# Antibody Fv variants against an actinomycete sigma-24 factor

The target, an ECF-subfamily RNA polymerase sigma-24 subunit from Actinomycetes (possibly one domain of it): MDGQARLEEFADYAAARQSHLKRTAFLLCGDWHEAQDLTQTALLNLCKAWPRAKRADSIDAYAQKTLINAYLGGRRKRIREREVHAAVAVTATPFAREDQPDLRLALLAALAELPPRGRAVVVLRFWADFSIEATAAALECSTGNVKSHSSRALVRLRELLGDSLADFEYSREGGQR

The starting Fv: VH: EVQLVESGGGLIQPGGSLRLSCVVSGFIFRYKVMSWIRQAPGKGLEWVSVILIVDNTKYADSVKGRFTISRDSSQNTLYLQMNSLRAEDTAVYYCARHNYVLDAWGQGTLVTVSS VL: DIQMTQSPSPLSASVGDRVTITCQASQDTYDELNWYQQKPGKAPKLLIHDADILEAGVPSRFSGSGSGTDFTFTISSLQPEDIATYYCQQDYSLPGTFGGGTKVEIK

The predicted pose of the binder on its target:
């Protein structure tokens, strides 16, 4: 495969899916600058691995796994760095200024209160619509582990959000547990 | 820079009331999980109360019915209303922010309940 | 609430000693356990979160391990500036409860 054809195929994929990857990254990070950095890291890694990604059963699953691995691999430093992000988030999140409901801000705050792996499970299962099996593959864990983290995370989210959680589940999950 | 500044501590007699304030800056306060944690002189840390994302609240058993946590997001201020104070409520009271962990703490304000 | 039992309660050691503090939870907390250091007159400072993840800027002589109900905090070589009280805190269930603390002193 010549390098020009590979680069063109990757560029087409990235153009089609970059926005979705960045939204996933934003749900994980809670900050658009950090989400942009994470997305660029994931796209770089995906480009490097493009021949393998093309042969995967799902390119989208491979890309989401690449994003999650970048997120989890960088987690060690994030607590201290978030202090800056709180001050910047209002100005750097254009669509959240006017057309994002208060429910979205409450959801982001709730996701920030989950441990990183549980947060990744919730985002993949309920925002990205991954099956339990696809989530397990992406996180390199058992389906039992995904079910356990999902159950734990939903109990936590209900505690944090009270009855408001039903609004988020209805609008995104489509009735999954 | 994230800052949490407590105030309102002081000396009070048993049975009295006191309201603590914690003014925050450097982060978006609305929807943040916030806690009050206390430390009696020479003793360990004790969680007192937490206000959650939709202003739902939880309390330690030792303060239920006597203490109320609340906030005013327009003033970036967290409150702890303490009623029916007892000698065992004597402590330094900290406010703290959750970002999954307690990652920012105030300097504390001393409450002394003495008969 | 989840009860956190921390031992030893006070501890004296010499500079250079390996110091070990244990923390036991009354129920499974997975790996959602944190360790704090508090020096006299100061607010607590987070050292370790999620049982074994070191906070940025914390010296590598500090470490943590464990999962479920049993957790261990270690200072590999005690330094004079490590005189403080150390607390575990479970972060599995709101509200996060603290252990009773371990005051570490130099002999």
């Amino acid at each position: 495969m010549d390098g020009q054809a590979r680069l063109e195929e990757f560029a087409d994929y990235a153009a089609a899916r970059q926005s979705h990857l960045k939204r996933t990254a934003f749900l994980l990070c809670g900050d658009w600058h950090e989400a942009q950095d994470l997305t660029q890291t994931a796209l770089l890694n995906l480009c490097k691995a493009w021949p393998r990604a093309k042969r995967a059963d799902s390119i989208d699953a491979y890309a989401q796994k690449t994003l999650i691995n970048a997120y989890l691999g960088g987690r060690r430093k994030r607590i201290r760095e978030r202090e800056v992000h709180a001050a910047v988030a209002v100005t750097a999140t254009p669509f959240a200024r006017e057309d994002q409901p208060d429910l979205r801000l409450a959801l982001l705050a709730a996701l920030a209160e989950l441990p990183p792996r549980g947060r990744a499970v919730v985002v993949l299962r309920f925002w990205a619509d991954f099956s339990i099996e696809a989530t397990a593959a992406a996180l390199e864990c058992s389906t039992g582990n995904v079910k356990s983290h999902s159950s734990r995370a939903l109990v936590r989210l209900r505690e944090l959000l009270g009855d408001s959680l039903a609004d988020f589940e209805y609008s995104r999950e489509g009735g999954q547990r | 820079e994230v800052q949490l500044v407590e105030s309102g501590g002081g000396l009070i007699q048993p049975g009295g009331s006191l309201r603590l304030s914690c003014v925050v800056s450097g982060f978006i306060f609305r929807y943040k999980v916030m806690s009050w944690i206390r430390q009696a002189p020479g003793k360990g840390l004790e969680w007192v109360s937490v206000i959650l994302i939709v202003d739902n609240t939880k309390y330690a058993d030792s303060v239920k019915g006597r203490f109320t946590i609340s906030r005013d997001s327009s003033q970036n201020t967290l409150y702890l209303q303490m009623n029916s104070l007892r000698a065992e409520d004597t402590a330094v009271y900290y406010c703290a922010r959750h970002n999954y962990v307690l990652d920012a703490w105030g300097q504390g304000t001393l409450v002394t309940v003495s008969s | 609430d989840i009860q956190m039992t921390q031992s030893p309660s006070p501890l004296s050691a010499s500079v250079g000693d390996r110091v070990t503090i244990t923390c036991q939870a009354s129920q499974d907390t997975y790996d959602e356990l944190n360790w704090y250091q508090q020096k006299p007159g100061k607010a607590p400072k987070l050292l370790i979160h999620d049982a074994d993840i070191l906070e940025a800027g914390v010296p590598s002589r500090f470490s943590g391990s464990g999962s479920g109900t049993d957790f261990t905090f270690t200072i590999s070589s005690l330094q004079p500036e490590d005189i403080a009280t150390y607390y575990c805190q479970q972060d599995y269930s709101l509200p996060g409860t603290f252990g009773g603390g371990t005051k570490v002193e130099i002999k």

HC and LC mark the binder's heavy and light chains, and residues without either prefix belong to the target. Numbering is sequential along each chain. All structures and outcomes here are predictions, with no measured affinities behind them.

The site was mostly helical, a hydrophobic patch edged by charges. In CDR-H2, HC I53 lay against target A106, A109, A110, L160 and L161. HC V33 and HC Y100 met target E113, while LC H49 and LC I53 reached target I79 and R76, respectively. Salt bridges joined HC R30 to D102, HC K58 to E159 and LC E32 to R152. The starting Fv was the first working design, and each mutant was built on and compared with the working design of the time.

## HC I53Y + LC E55G

HC I53Y + LC E55G was far inferior by the score. HC I53 had filled the hydrophobic patch and shared a backbone hydrogen bond with target L160, whereas LC E55 only grazed R80. The mutant could not be placed reliably on the target. Tyrosine may have been too bulky for the patch, though neither swap was tested alone.

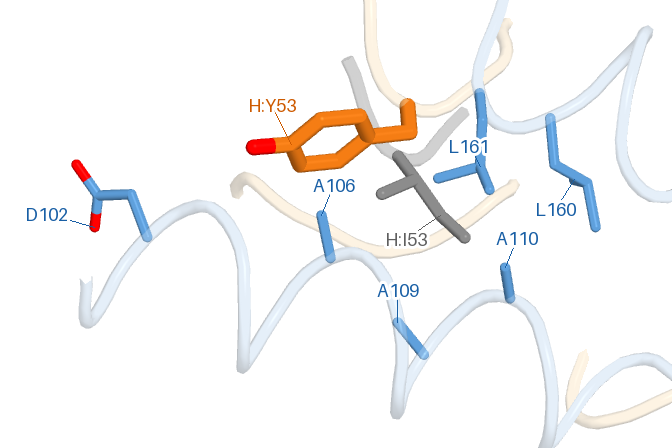
HC I53Y near target A106, A109, A110, L160 and L161, with the old side chain gray, the new one orange and target residues blue. Only one of the repeated predictions is pictured each time, with dashes for its possible hydrogen bonds; some don't hold up in repeat predictions, and the text doesn't count them.

## HC V54F + LC I53E

The score was about level for HC V54F + LC I53E, and the pair was not kept. Phenylalanine retained valine's contact with target L161 and added A106 and S164, while LC E53 gave up the packing on R76. HC I53 lost its L161 contact, and the hydrogen bonds from HC I53 and HC N56 to the target backbone disappeared. Gains and losses may have cancelled.

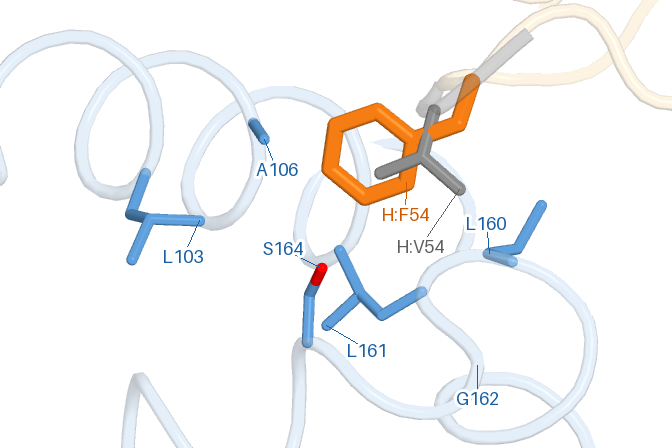
HC V54F with target A106, L161 and S164.

## HC D103L

HC D103L made no real difference by the score and was set aside. The CDR-H3 aspartate had only brushed target E83, and leucine settled against I79 and R80. Extra nonpolar contact here brought no predicted benefit.

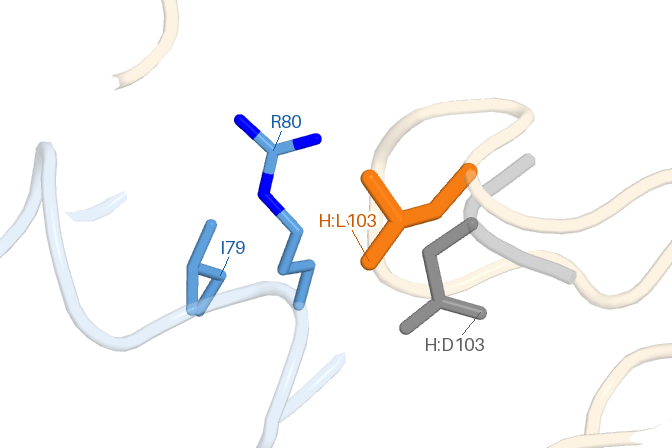
HC D103L with target I79 and R80.

## HC N56F + HC H98K + HC N99Y + LC Y92W

By the score, HC N56F + HC H98K + HC N99Y + LC Y92W was greatly inferior. HC N56 had hydrogen-bonded to the backbone of target E159, and LC Y92 had held R152 through packing and a backbone hydrogen bond. HC H98 and HC N99 had lain loosely near E113. Larger side chains may have crowded the interface, but with no trustworthy pose, no single swap could be blamed.

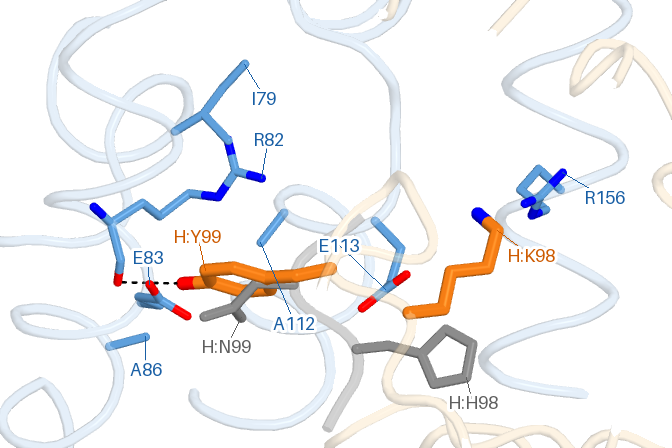
HC N99Y and HC H98K with target R82, A112, E113 and R156.

## HC V33H

HC V33H alone was far inferior by the score. The CDR-H1 valine had rested on target E113, and histidine left the binding pose uncertain. The position probably suited a compact nonpolar side chain, despite its acidic neighbor.

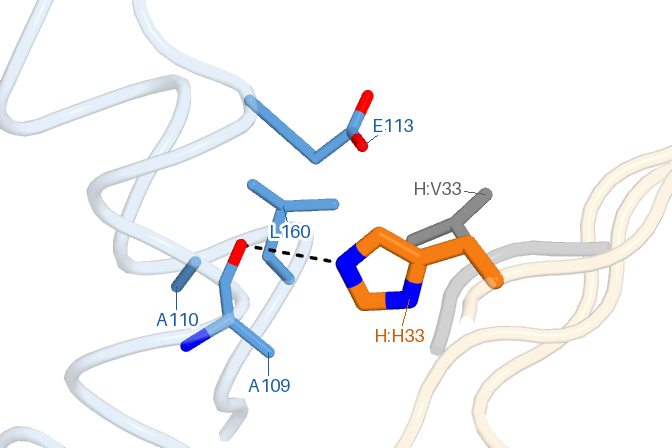
HC V33H with target A109, A110, E113 and L160.

## HC V33K + HC L52V

The HC V33K + HC L52V mutant was inferior by a wide margin on the score. HC V33 had touched target E113 and HC L52 had covered E159 and L160, but the mutant gave no dependable pose. Lysine could in principle pair with E113, yet it may not have fitted. Shortening HC L52 could also have contributed.

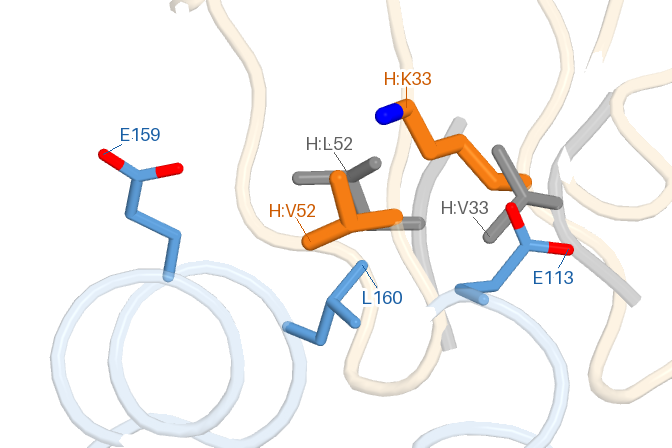
HC L52V and HC V33K with target E113, E159 and L160.

## HC L52P + HC V54I

HC L52P + HC V54I proved inferior by the score. The original residues had lain along target E159, L160 and L161, and the mutant's placement was unresolved. Proline restricts the backbone and removes an amide hydrogen, so it may have distorted CDR-H2, although its effect was not isolated.

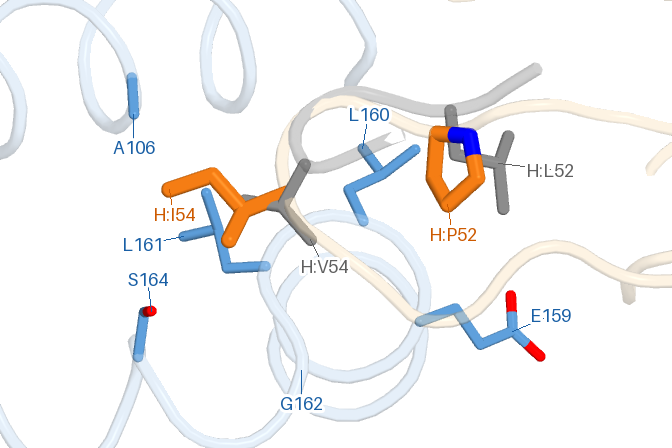
HC V54I and HC L52P with target E159, L160 and L161.

## LC E55F

LC E55F roughly tied with the working design by the score and was not adopted. Glutamate had skimmed target R80, and the ring lay against both I79 and R80. As with HC D103L, covering these residues was not enough to help.

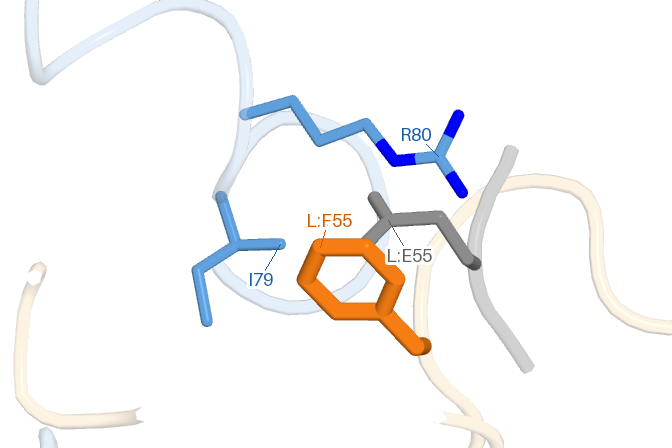
LC E55F with target I79 and R80.

## HC R30Y + HC V33N

The score rated HC R30Y + HC V33N far inferior. The swaps replaced the salt-bridge partner of target D102 and the valine on E113, and no reliable pose emerged. Asparagine is close to valine in size, so polarity at HC 33 may have mattered too, but HC R30Y confounded that reading.

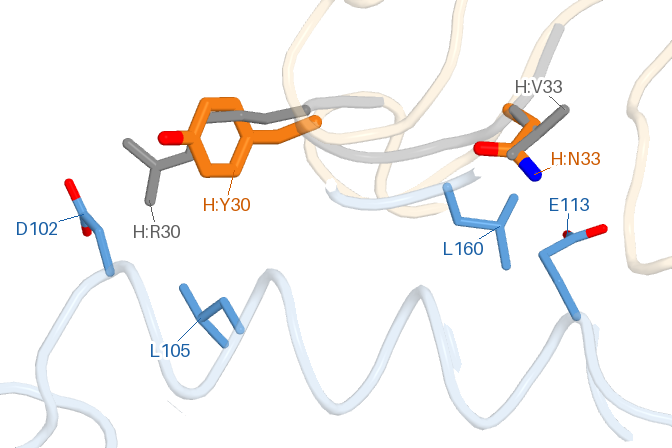
HC R30Y and HC V33N, laid onto the earlier design's pose, with target D102, L105, E113 and L160.

## HC R30F

HC R30F left the score about unchanged and was not kept. The salt bridge to target D102 vanished, and phenylalanine found no stable partner. Packing also lapsed between HC Y31 and A106, LC I53 and R76, and LC L94 and R156. The bridge thus looked dispensable, pointing tentatively to HC V33N as the previous mutant's problem.

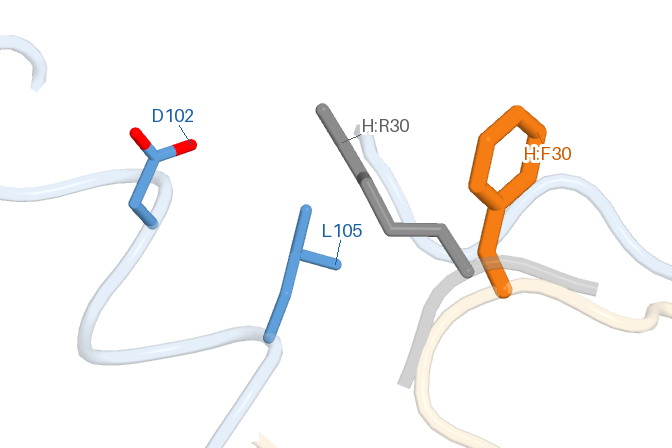
HC R30F with target D102 and L105.

## LC D91T

LC D91T was superior by the score and became the working design. The CDR-L3 aspartate had scarcely reached target R156, whereas threonine hydrogen-bonded to it through its own backbone. HC K58 stopped packing on E159, as did LC L94 on R156. A well-placed backbone apparently served this arginine better than a loosely placed negative charge.

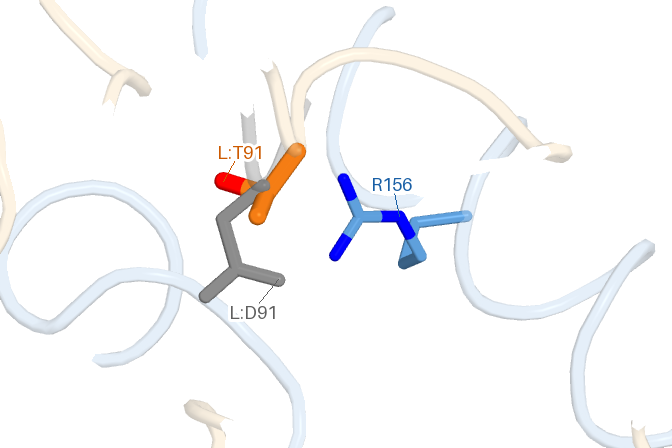
LC D91T with target R156.

## HC N56K

Against the new working design, HC N56K was inferior by the score. Asparagine had hydrogen-bonded to the backbone of target E159, and lysine made no lasting contact despite its complementary charge. HC I53 lost its backbone bond to L160, and HC R30 and HC Y31 both let go of D102. Earlier mutants had tolerated losing the hydrogen bonds or the salt bridge, so the accumulated losses may have been what mattered.

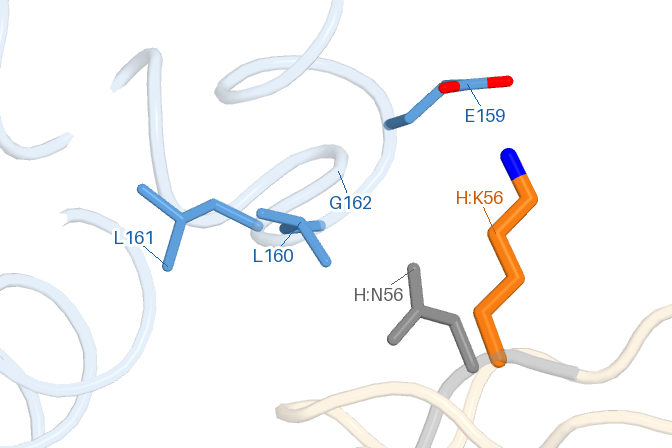
HC N56K with target E159, L160, L161 and G162.

## LC H49Q

The framework swap LC H49Q was about even by the score, so the working design stood. Histidine had leaned on target I79, while glutamine only grazed I79 and R82. New packing of LC A56 on R80 may have compensated.

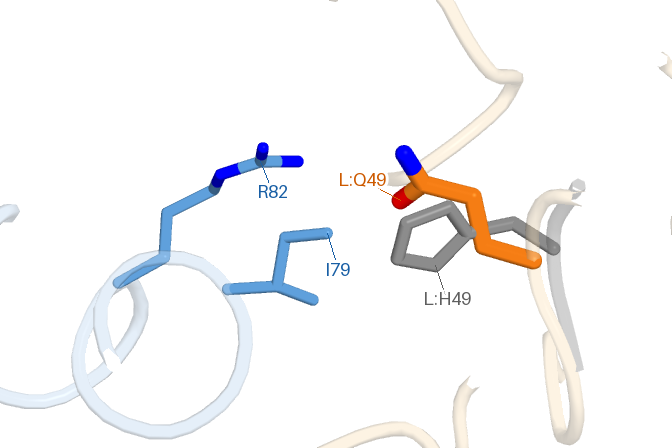
LC H49Q with target I79 and R82, the old binder laid onto the new pose.

## HC F27W + HC V33H

HC F27W + HC V33H came out far inferior by the score. HC F27 had made no persistent target contact, unlike HC V33 beside E113, and the mutant had no convincing pose. HC V33H had done the same alone and was the likely cause.

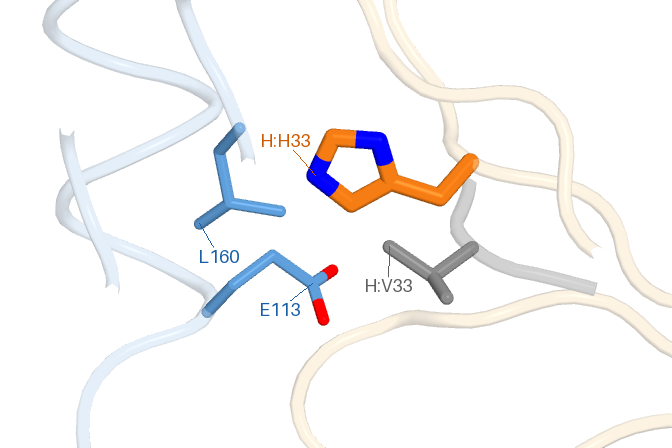
HC V33H with target E113 and L160.

## HC Y31L + HC I53V + HC Y100L + LC I53Q

By the score, HC Y31L + HC I53V + HC Y100L + LC I53Q was inferior. HC L31 kept target L105 but lost D102 and A106. HC L100 kept P115 but lost L114, P116 and the backbone hydrogen bond to E113. HC V53 still covered the hydrophobic patch, though without the bond to L160, and LC Q53 left R76. The pose shifted, and LC E32 came off P115. Smaller side chains plausibly thinned the interface in several places at once.

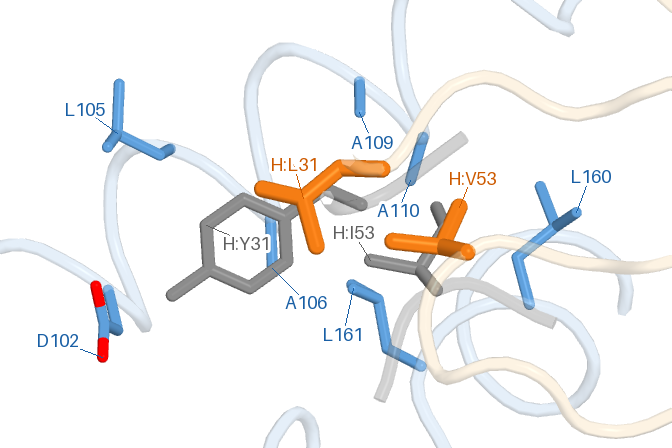
HC I53V and HC Y31L with target D102, L105, A106, L160 and L161.

## HC L52Y + HC V54M + HC H98R + LC S93T

HC L52Y + HC V54M + HC H98R + LC S93T was superior by the score, and all four swaps joined the working design. Where leucine had touched only target L160, HC Y52 also packed on E159 and hydrogen-bonded to it. HC M54 kept L161 and reached S164. HC R98 turned a marginal contact with E113 into packing and a salt bridge, though it came close to the like-charged R156. LC T93 lost serine's faint touch on R156.

The pose shifted, bringing LC L94 onto R156 and L160 while parting HC V33 from E113 and HC Y100 from P116. Better engagement of the two glutamates was a plausible explanation, but no swap was isolated.

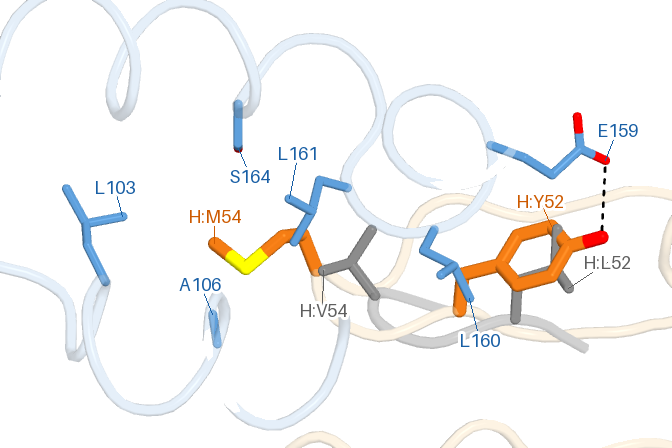
HC V54M and HC L52Y with target E159, L160, L161 and S164.

## HC I28P + LC H49Q

The score rated HC I28P + LC H49Q superior, and both swaps were carried forward. HC I28 had brushed target A86 and A87, whereas proline packed on V90. LC Q49 firmed up a contact with I79 that had become marginal for histidine. HC V33 returned to E113, LC D50 gained a salt bridge to R75, and the LC D52 backbone bonded to R76. LC H49Q had been neutral earlier, so the gain could have come from proline, from glutamine in the shifted pose, or from both.

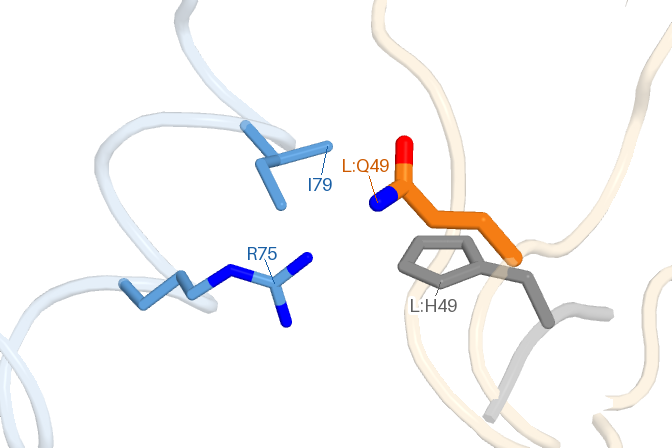
LC H49Q with target R75 and I79.

## HC I28P + HC L52Y + HC V54M + HC H98R + LC H49Q + LC D91T + LC S93T

These accumulated swaps gave the best design overall, which was far superior to the start by the score and had a confidently predicted interface.

Its sequence: VH: EVQLVESGGGLIQPGGSLRLSCVVSGFPFRYKVMSWIRQAPGKGLEWVSVIYIMDNTKYADSVKGRFTISRDSSQNTLYLQMNSLRAEDTAVYYCARRNYVLDAWGQGTLVTVSS VL: DIQMTQSPSPLSASVGDRVTITCQASQDTYDELNWYQQKPGKAPKLLIQDADILEAGVPSRFSGSGSGTDFTFTISSLQPEDIATYYCQQTYTLPGTFGGGTKVEIK

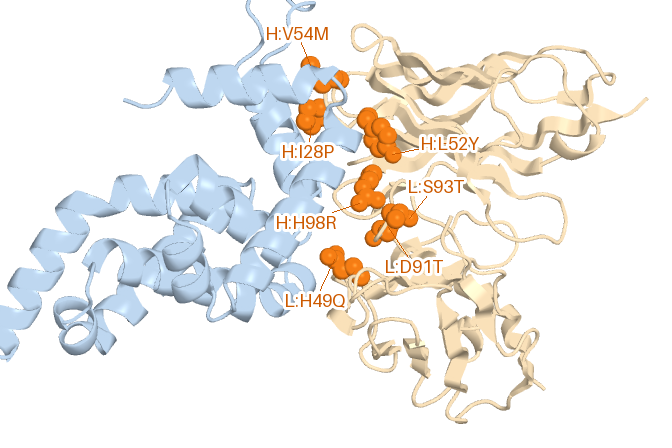
The final complex, with the target pale blue, the binder pale orange and side chains that differ from the start as orange spheres.

The predictions favored a hydrophobic center, with aliphatic HC I53 on target A106, A109, A110, L160 and L161, and a nonpolar side chain at HC 54, where size was more forgiving. Target E113 was best served by compact HC V33, with HC R98 alongside and HC Y100 extending over L114 and P115. Target E159 took hydrogen bonds from HC Y52 and HC N56 and a salt bridge from HC K58.

On the light chain, the predictions favored acidic side chains and backbone hydrogen bonds facing the target's arginines. LC E32, LC T91 and LC Y92 met the R152 and R156 pair, while LC D50 and LC D52 met R75 and R76.

The predictions argued most strongly against larger or polar residues at HC 33, and also against lysine at HC 56. Tyrosine at HC 53, proline at HC 52 and leucine in place of HC Y31 and HC Y100 were suspect, though tested only in combinations. Adding hydrophobic bulk against target I79 and R80 brought no predicted gain.